# Recognition of YtxJ by a helical minibinder

This site poses a problem of mixed chemistry: isoleucine and methionine side chains lie among serines, an asparagine and arginines, on a surface made of helix and loops. A partner must cover nonpolar groups without leaving their polar neighbours short of hydrogen bonds. The target is the bacillithiol system redox-active protein YtxJ from Flavobacteriales.

Target sequence: MGWFNKSSFNWTNIVSFNNLEDFMKLSYDHKLLLFKHSTRCSISSMAKNRIEVVNQSKIENCFLLDLISYREISDKIESIFQVKHESPQVLIIKDGKCIQHLSHMEINWSNIN

Starting binder, 74 residues: ESEEERRLREEARRRIREAERYVRENDAPDEDRRAVESFGRRLERADSPDELRQRLAWLAEFWPFLREHVRAAQ

Structure prediction before any mutation:
Amino acid sequence: MGWFNKSSFNWTNIVSFNNLEDFMKLSYDHKLLLFKHSTRCSISSMAKNRIEVVNQSKIENCFLLDLISYREISDKIESIFQVKHESPQVLIIKDGKCIQHLSHMEINWSNIN
Amino acid sequence: ESEEERRLREEARRRIREAERYVRENDAPDEDRRAVESFGRRLERADSPDELRQRLAWLAEFWPFLREHVRAAQ
Repeated sequence: MGWFNKSSFNWTNIVSFNNLEDFMKLSYDHKLLLFKHSTRCSISSMAKNRIEVVNQSKIENCFLLDLISYREISDKIESIFQVKHESPQVLIIKDGKCIQHLSHMEINWSNIN
Repeated sequence: ESEEERRLREEARRRIREAERYVRENDAPDEDRRAVESFGRRLERADSPDELRQRLAWLAEFWPFLREHVRAAQ
């Protein structure tokens, strides 16, 4: 996870509520990016590709949630952070709070503070 | 509306009609049909040449992902 990971992009997948708990804990040490991805939507694939551009990355710790497979986790995320669900959607999390969110065509490193 | 803005709107309408035809003729998944509809609405709501250029660029970027998804669904 250090600066060597900036030469190739890697996602950490959230596939369980335990993963979400670990994600929340890590947010107190780092600013995190959570990408809510639909494998059935080409807009989501385009947005995911935009984030995977390594030389534009502003956040080292990027997490991926597959919305098709893990709807119940997505529902919990909406409840925890009080951000209306969108697909695709990026949440920026720090200290257990959503400090920024972007959806659809607005997902781009240029729009992340 | 400036001459440049008019040209960009004509191009935008042409490009979105191409995408609409593509999703219709290839029976694209519902999410992709809705994505194309969303592009159409965003292009119609653009109110400057800069916004029109940005949304045209998004649509151009989107095309290879749309083609890949529609082909994979067949």

All structures and binding outcomes here are computed, and none has been checked by experiment. Each mutant is made from, and compared with, the best binder so far, called the template.

1. Leu66Asn alters a leucine in binder helix 3 that grazes target Ser42. The result is much poorer predicted binding, and no reliable complex emerges. With so little target contact, the leucine may serve mainly to support the binder's own packing, which a polar amide would do badly.

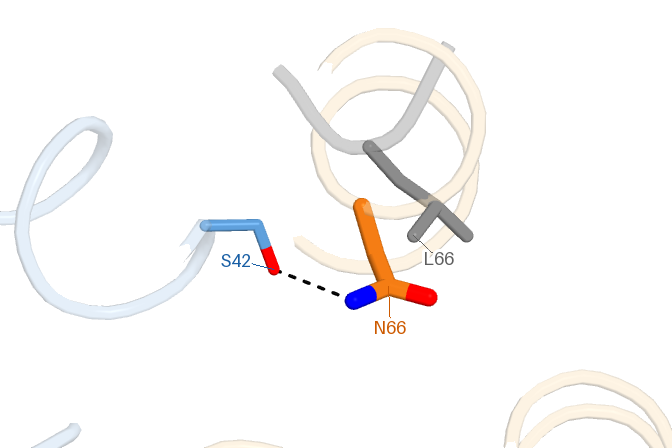
Leu66Asn near target Ser42, with the old side chain gray, the new one orange and the target's residues blue. Only one of the repeated predictions is pictured each time, with dashes for its possible hydrogen bonds; some don't hold up in repeat predictions, and the text doesn't count them.

2. Ser38Phe replaces a helix 2 serine that just reaches target Met105. Carrying it, the binder is predicted to bind better, and it becomes the template. The ring lies against target Ile43, His104 and Met105. Covering this largely nonpolar patch probably outweighs the loss of a hydrogen bond from binder Asp32 to the backbone of target Ser42.

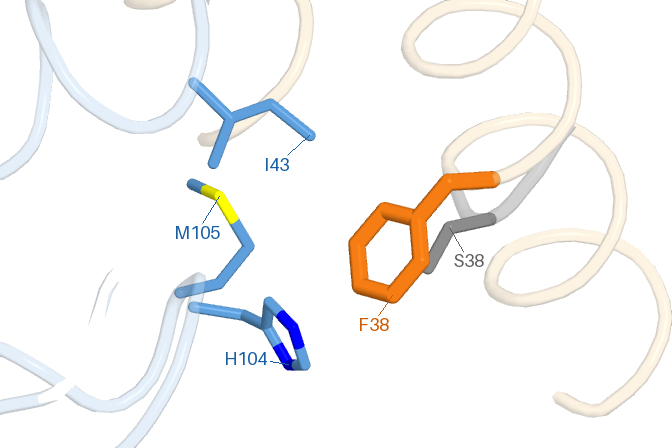
Ser38Phe with target Ile43, His104 and Met105.

3. Leu66Ser returns to the leucine beside target Ser42. The complex is predicted to be far less stable than the template's, and its geometry is uncertain. Serine, like asparagine, presumably lacks the nonpolar bulk needed here.

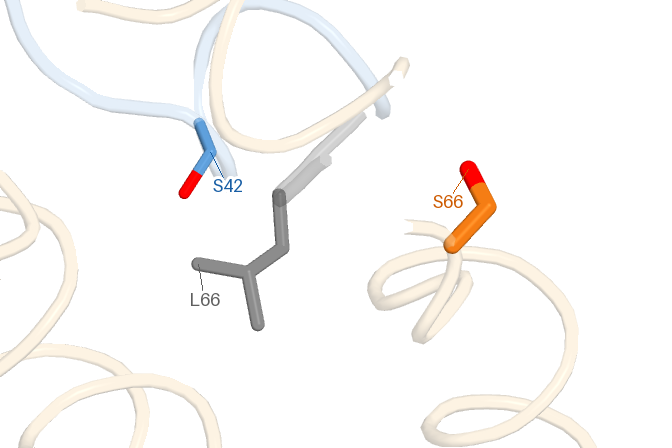
Leu66Ser, overlaid on the template's pose, near target Ser42.

4. Arg42Lys/Phe65Leu changes a helix 2 arginine that brushes target Glu106 and a helix 3 ring resting on target Ser45, Met46 and Asn49. This mutant is expected to bind much less strongly. It cannot be placed on the target with confidence. Losing the broad aromatic face is a plausible cause, but the two edits are not separated.

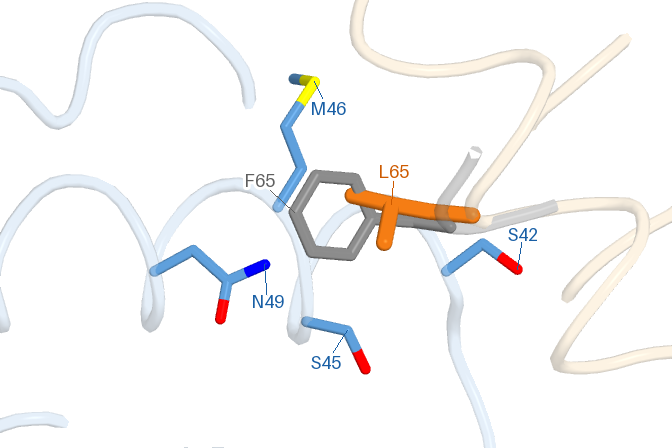
Phe65Leu with target Ser42, Ser45, Met46 and Asn49.

5. Trp58Tyr/Glu61Leu alters two helix 3 residues. The tryptophan contacts target Met105, while the glutamate lies against target Met46 and Arg50 and forms a salt bridge with the latter. The prediction marks this as a far worse binder, with no dependable bound arrangement. The pair shrinks a ring and removes a complementary charge, and either could contribute.

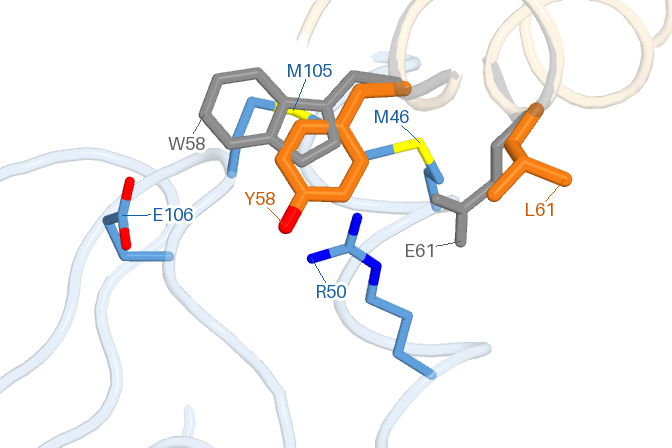
Trp58Tyr/Glu61Leu, overlaid on the template's pose, with target Met46, Arg50, Met105 and Glu106.

6. Leu66Val puts a shorter, β-branched hydrocarbon in place of the leucine bordering target Ser42. In the model, it appears to compromise binding severely. Valine keeps the marginal contact, but its neighbours shift: binder Phe38 leaves target Ile43 and His104, although binder His69 and the Phe65 backbone gain hydrogen bonds to target Ser42. Leucine's shape, as well as its nonpolar character, seems to hold the interface in register.

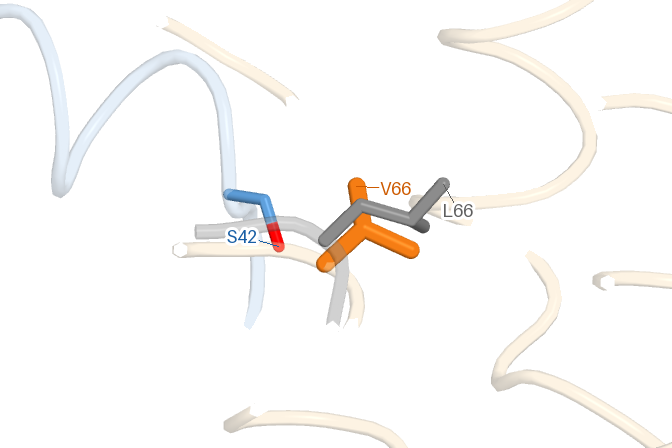
Leu66Val near target Ser42.

7. Glu31Leu removes the charge from a helix 2 residue lying against target Arg40. On balance, predicted binding is about the same, and the template is kept. Leucine also rests on Arg40, while binder Phe38 loses contact with target His104. The charge at binder position 31 seems dispensable.

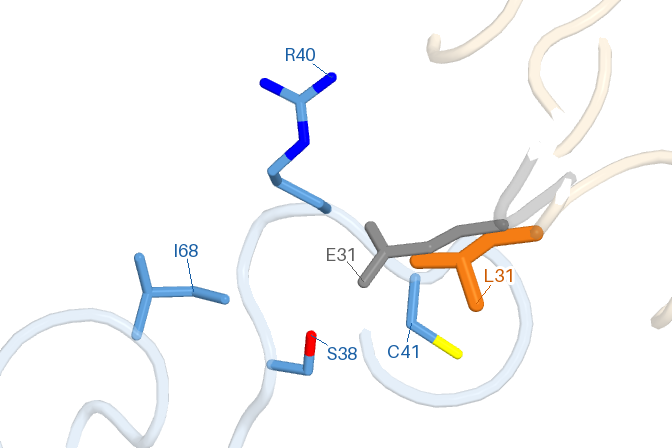
Glu31Leu with target Ser38, Arg40, Cys41 and Ile68.

8. Phe39Gln/Phe62Thr exchanges two rings for polar side chains. Binder Phe39, in helix 2, touches target Ile43 and Met105, and Phe62, in helix 3, touches target Ser42 and Ile43. With both edits, the binder is predicted to bind far worse than the template. No convincing complex forms, probably because the nonpolar enclosure of target Ile43 is dismantled, though each edit's share is unknown.

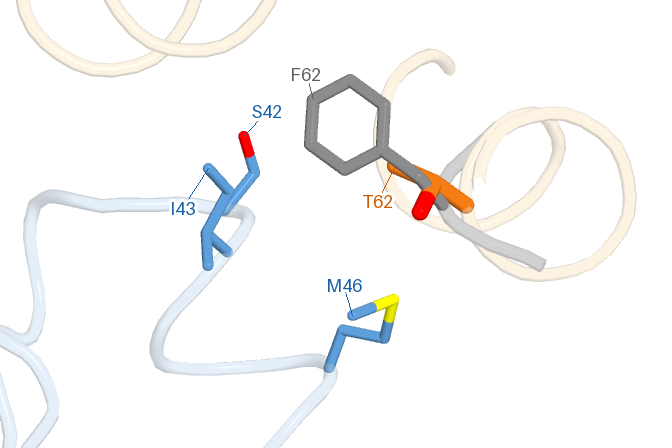
Phe62Thr, overlaid on the template's pose, with target Ser42, Ile43 and Met46.

9. Trp58Tyr, now alone, replaces the indole that meets target Met105. The modelled complex appears less stable than the template's. Tyrosine retains Met105 and also reaches target Arg50, but perhaps covers the surface less well. The milder penalty than in mutant 5 suggests that Glu61Leu adds harm of its own there.

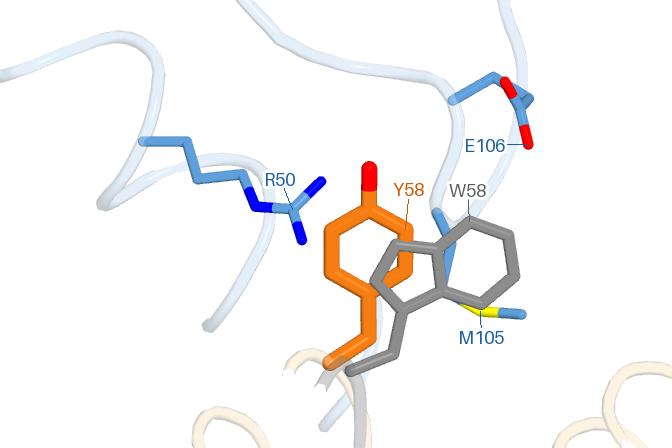
Trp58Tyr with target Arg50, Met105 and Glu106.

10. Pro49Ala/Phe62Trp changes, in helix 3, a proline with no persistent target contact and the ring over target Ser42 and Ile43. This mutant is expected to bind more strongly, and both edits enter the template. Tryptophan keeps both contacts and adds a hydrogen bond to Ser42, while binder Glu31 gains hydrogen bonds to target Ser38 and the Cys41 backbone. An indole, offering a nonpolar face and an NH donor, plausibly suits this spot, but Pro49Ala may also contribute.

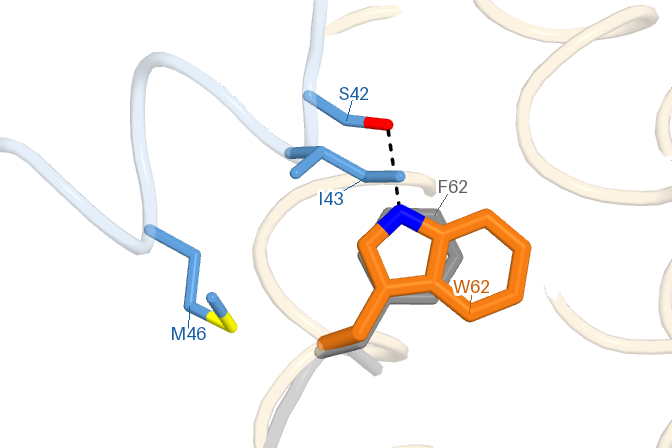
Phe62Trp with target Ser42, Ile43 and Met46.

11. Glu31Asp shortens the glutamate that makes those hydrogen bonds and lies against target Arg40 and Cys41. The change is computed to be roughly neutral, and the template stands. Aspartate keeps only the Arg40 contact, so the hydrogen bonds seem to be worth little, perhaps because water can replace them.

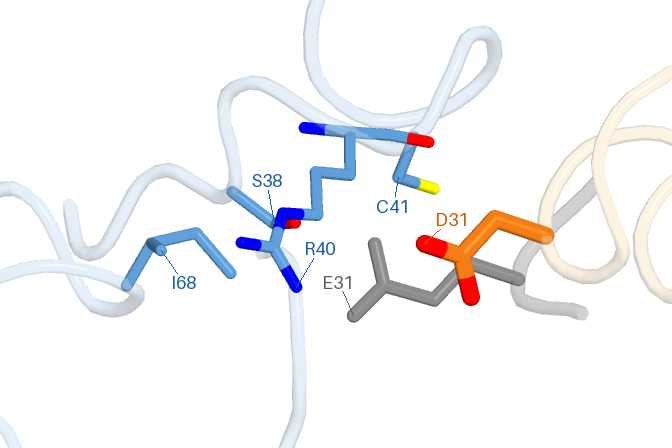
Glu31Asp with target Ser38, Arg40, Cys41 and Ile68.

12. Glu31Asp/Phe65Gln combines the same shortening with replacement of the ring on target Ser45, Met46 and Asn49. According to the prediction, the pair greatly weakens binding. Binder Asp31 only skims target Arg40. Gln65 touches target Met46 and hydrogen-bonds to Asn49, but neither it nor binder His69 packs against target Ser45. Since Glu31Asp alone is neutral, loss of the ring is the likely cause.

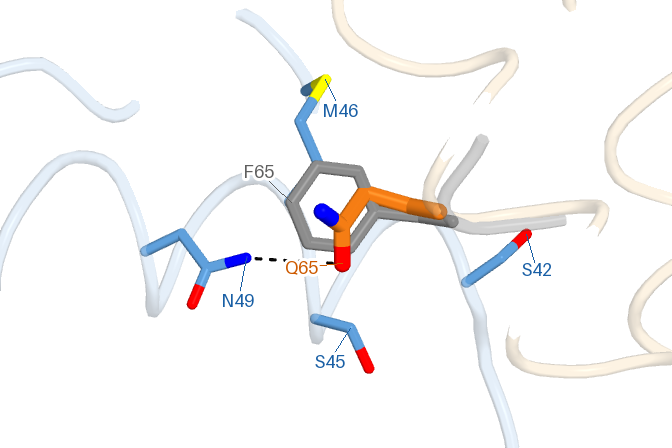
Phe65Gln with target Ser42, Ser45, Met46 and Asn49.

13. Ala35Val enlarges a helix 2 residue seated on target Ile43. The outcome is much poorer predicted binding. Valine still meets Ile43, but binder Phe39 no longer does, and binder Phe38 loses target His104. The extra methyl groups probably crowd a closely fitted cluster.

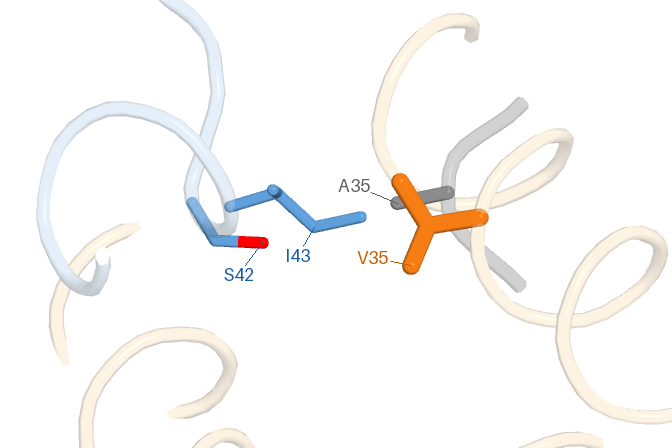
Ala35Val with target Ser42 and Ile43.

14. Phe38Met substitutes a flexible thioether for the ring spanning target Ile43, His104 and Met105. Carrying it, the binder is predicted to bind worse than the template. Methionine reaches only Ile43, and a salt bridge gained between binder Arg42 and target Glu106 apparently does not make up for the ring's breadth.

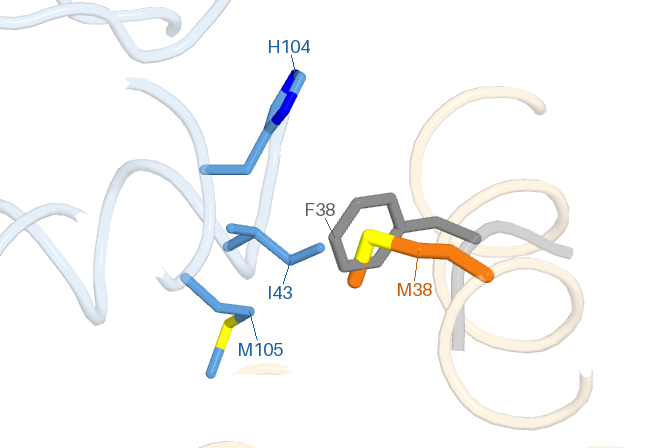
Phe38Met with target Ile43, His104 and Met105.

15. Asp32His replaces a helix 2 carboxylate that, in this template, hydrogen-bonds to the side chain and backbone of target Ser42. The modelled complex appears more stable, and the mutant becomes the template. Histidine only brushes target Arg40 and Ser42, and binder Glu31 loses its hydrogen bonds. The contacts do not explain the gain; one possibility is a lower cost of shedding water once the carboxylate is gone.

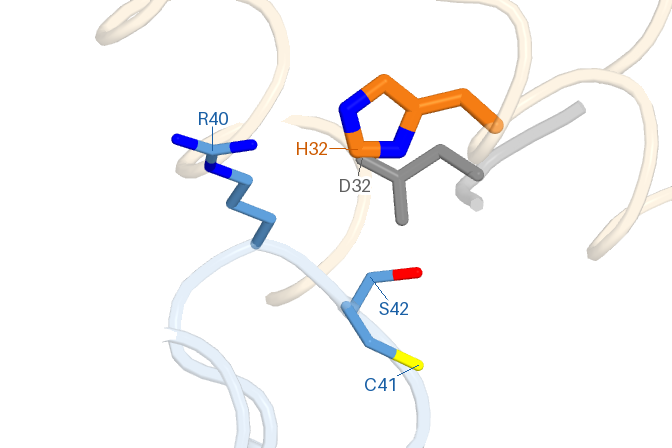
Asp32His with target Arg40, Cys41 and Ser42.

16. Trp58Met exchanges the indole on target Met105 for an unbranched chain. This mutant is expected to bind far less strongly. Methionine still touches Met105, binder Arg42 joins it there, and binder Trp62 reaches target Met46. These contacts do not account for the loss, although the tyrosine result also suggests that the indole's size and rigidity matter.

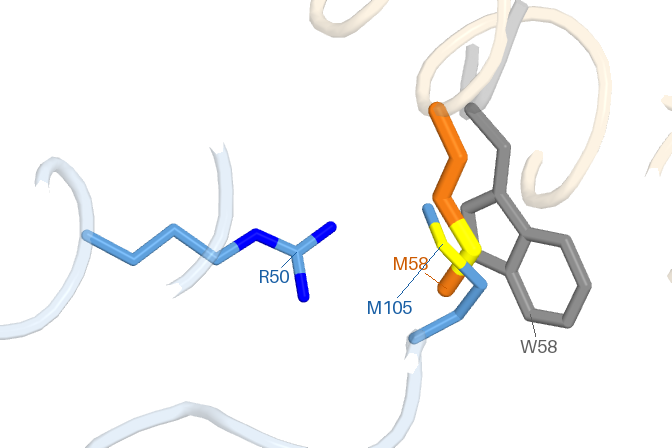
Trp58Met with target Arg50 and Met105.

17. Ala35Val/Phe65Gln alters the alanine on target Ile43 and the ring on target Ser45, Met46 and Asn49. The prediction is of a far worse binder, with no well-defined placement on the target. Crowding at one position and lost aromatic cover at the other probably combine.

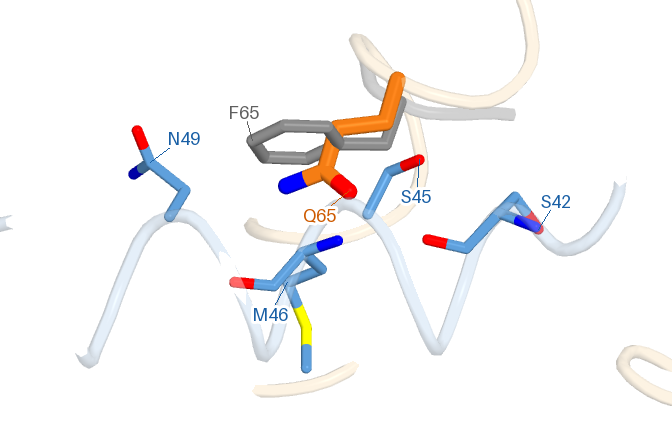
Phe65Gln, overlaid on the template's pose, with target Ser42, Ser45, Met46 and Asn49.

The best design is mutant 15, which carries Asp32His/Ser38Phe/Pro49Ala/Phe62Trp. It is predicted to bind far better than the starting binder, and its interface is modelled with confidence.

Final sequence: ESEEERRLREEARRRIREAERYVRENDAPDEHRRAVEFFGRRLERADSADELRQRLAWLAEWWPFLREHVRAAQ

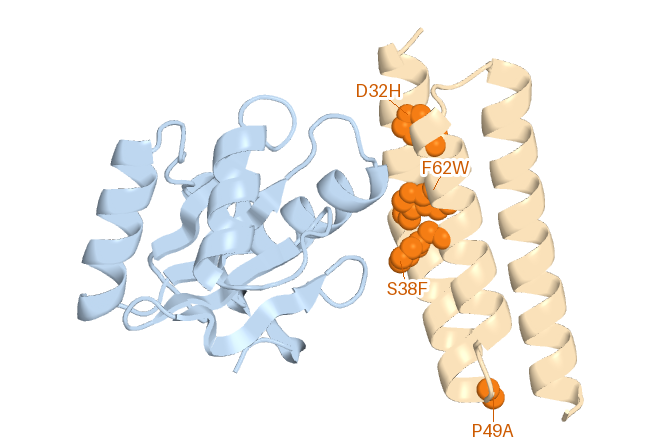
The final complex, with the target pale blue, the binder pale orange and the side chains that differ from the start as orange spheres.

The predictions favor an aromatic enclosure of target Ile43 and Met105, built from binder Phe38, Phe39, Trp58 and Trp62 around a small Ala35. Trp62 also hydrogen-bonds to target Ser42, though its benefit is seen only together with Pro49Ala. Along the target helix, binder Phe65 covers Ser45, Met46 and Asn49, and binder Glu61 pairs with target Arg50. Binder His69, never edited, hydrogen-bonds to target Ser45.

Elsewhere on the binder, the predictions favor leucine at position 66 despite its slight target contact, prefer histidine to aspartate at 32, and tolerate glutamate, aspartate or leucine at 31. They argue against enlarging Ala35, making position 66 shorter or polar, removing the charge at 61, or trading the interface rings for smaller or more flexible side chains, even when the replacement offers a new hydrogen bond.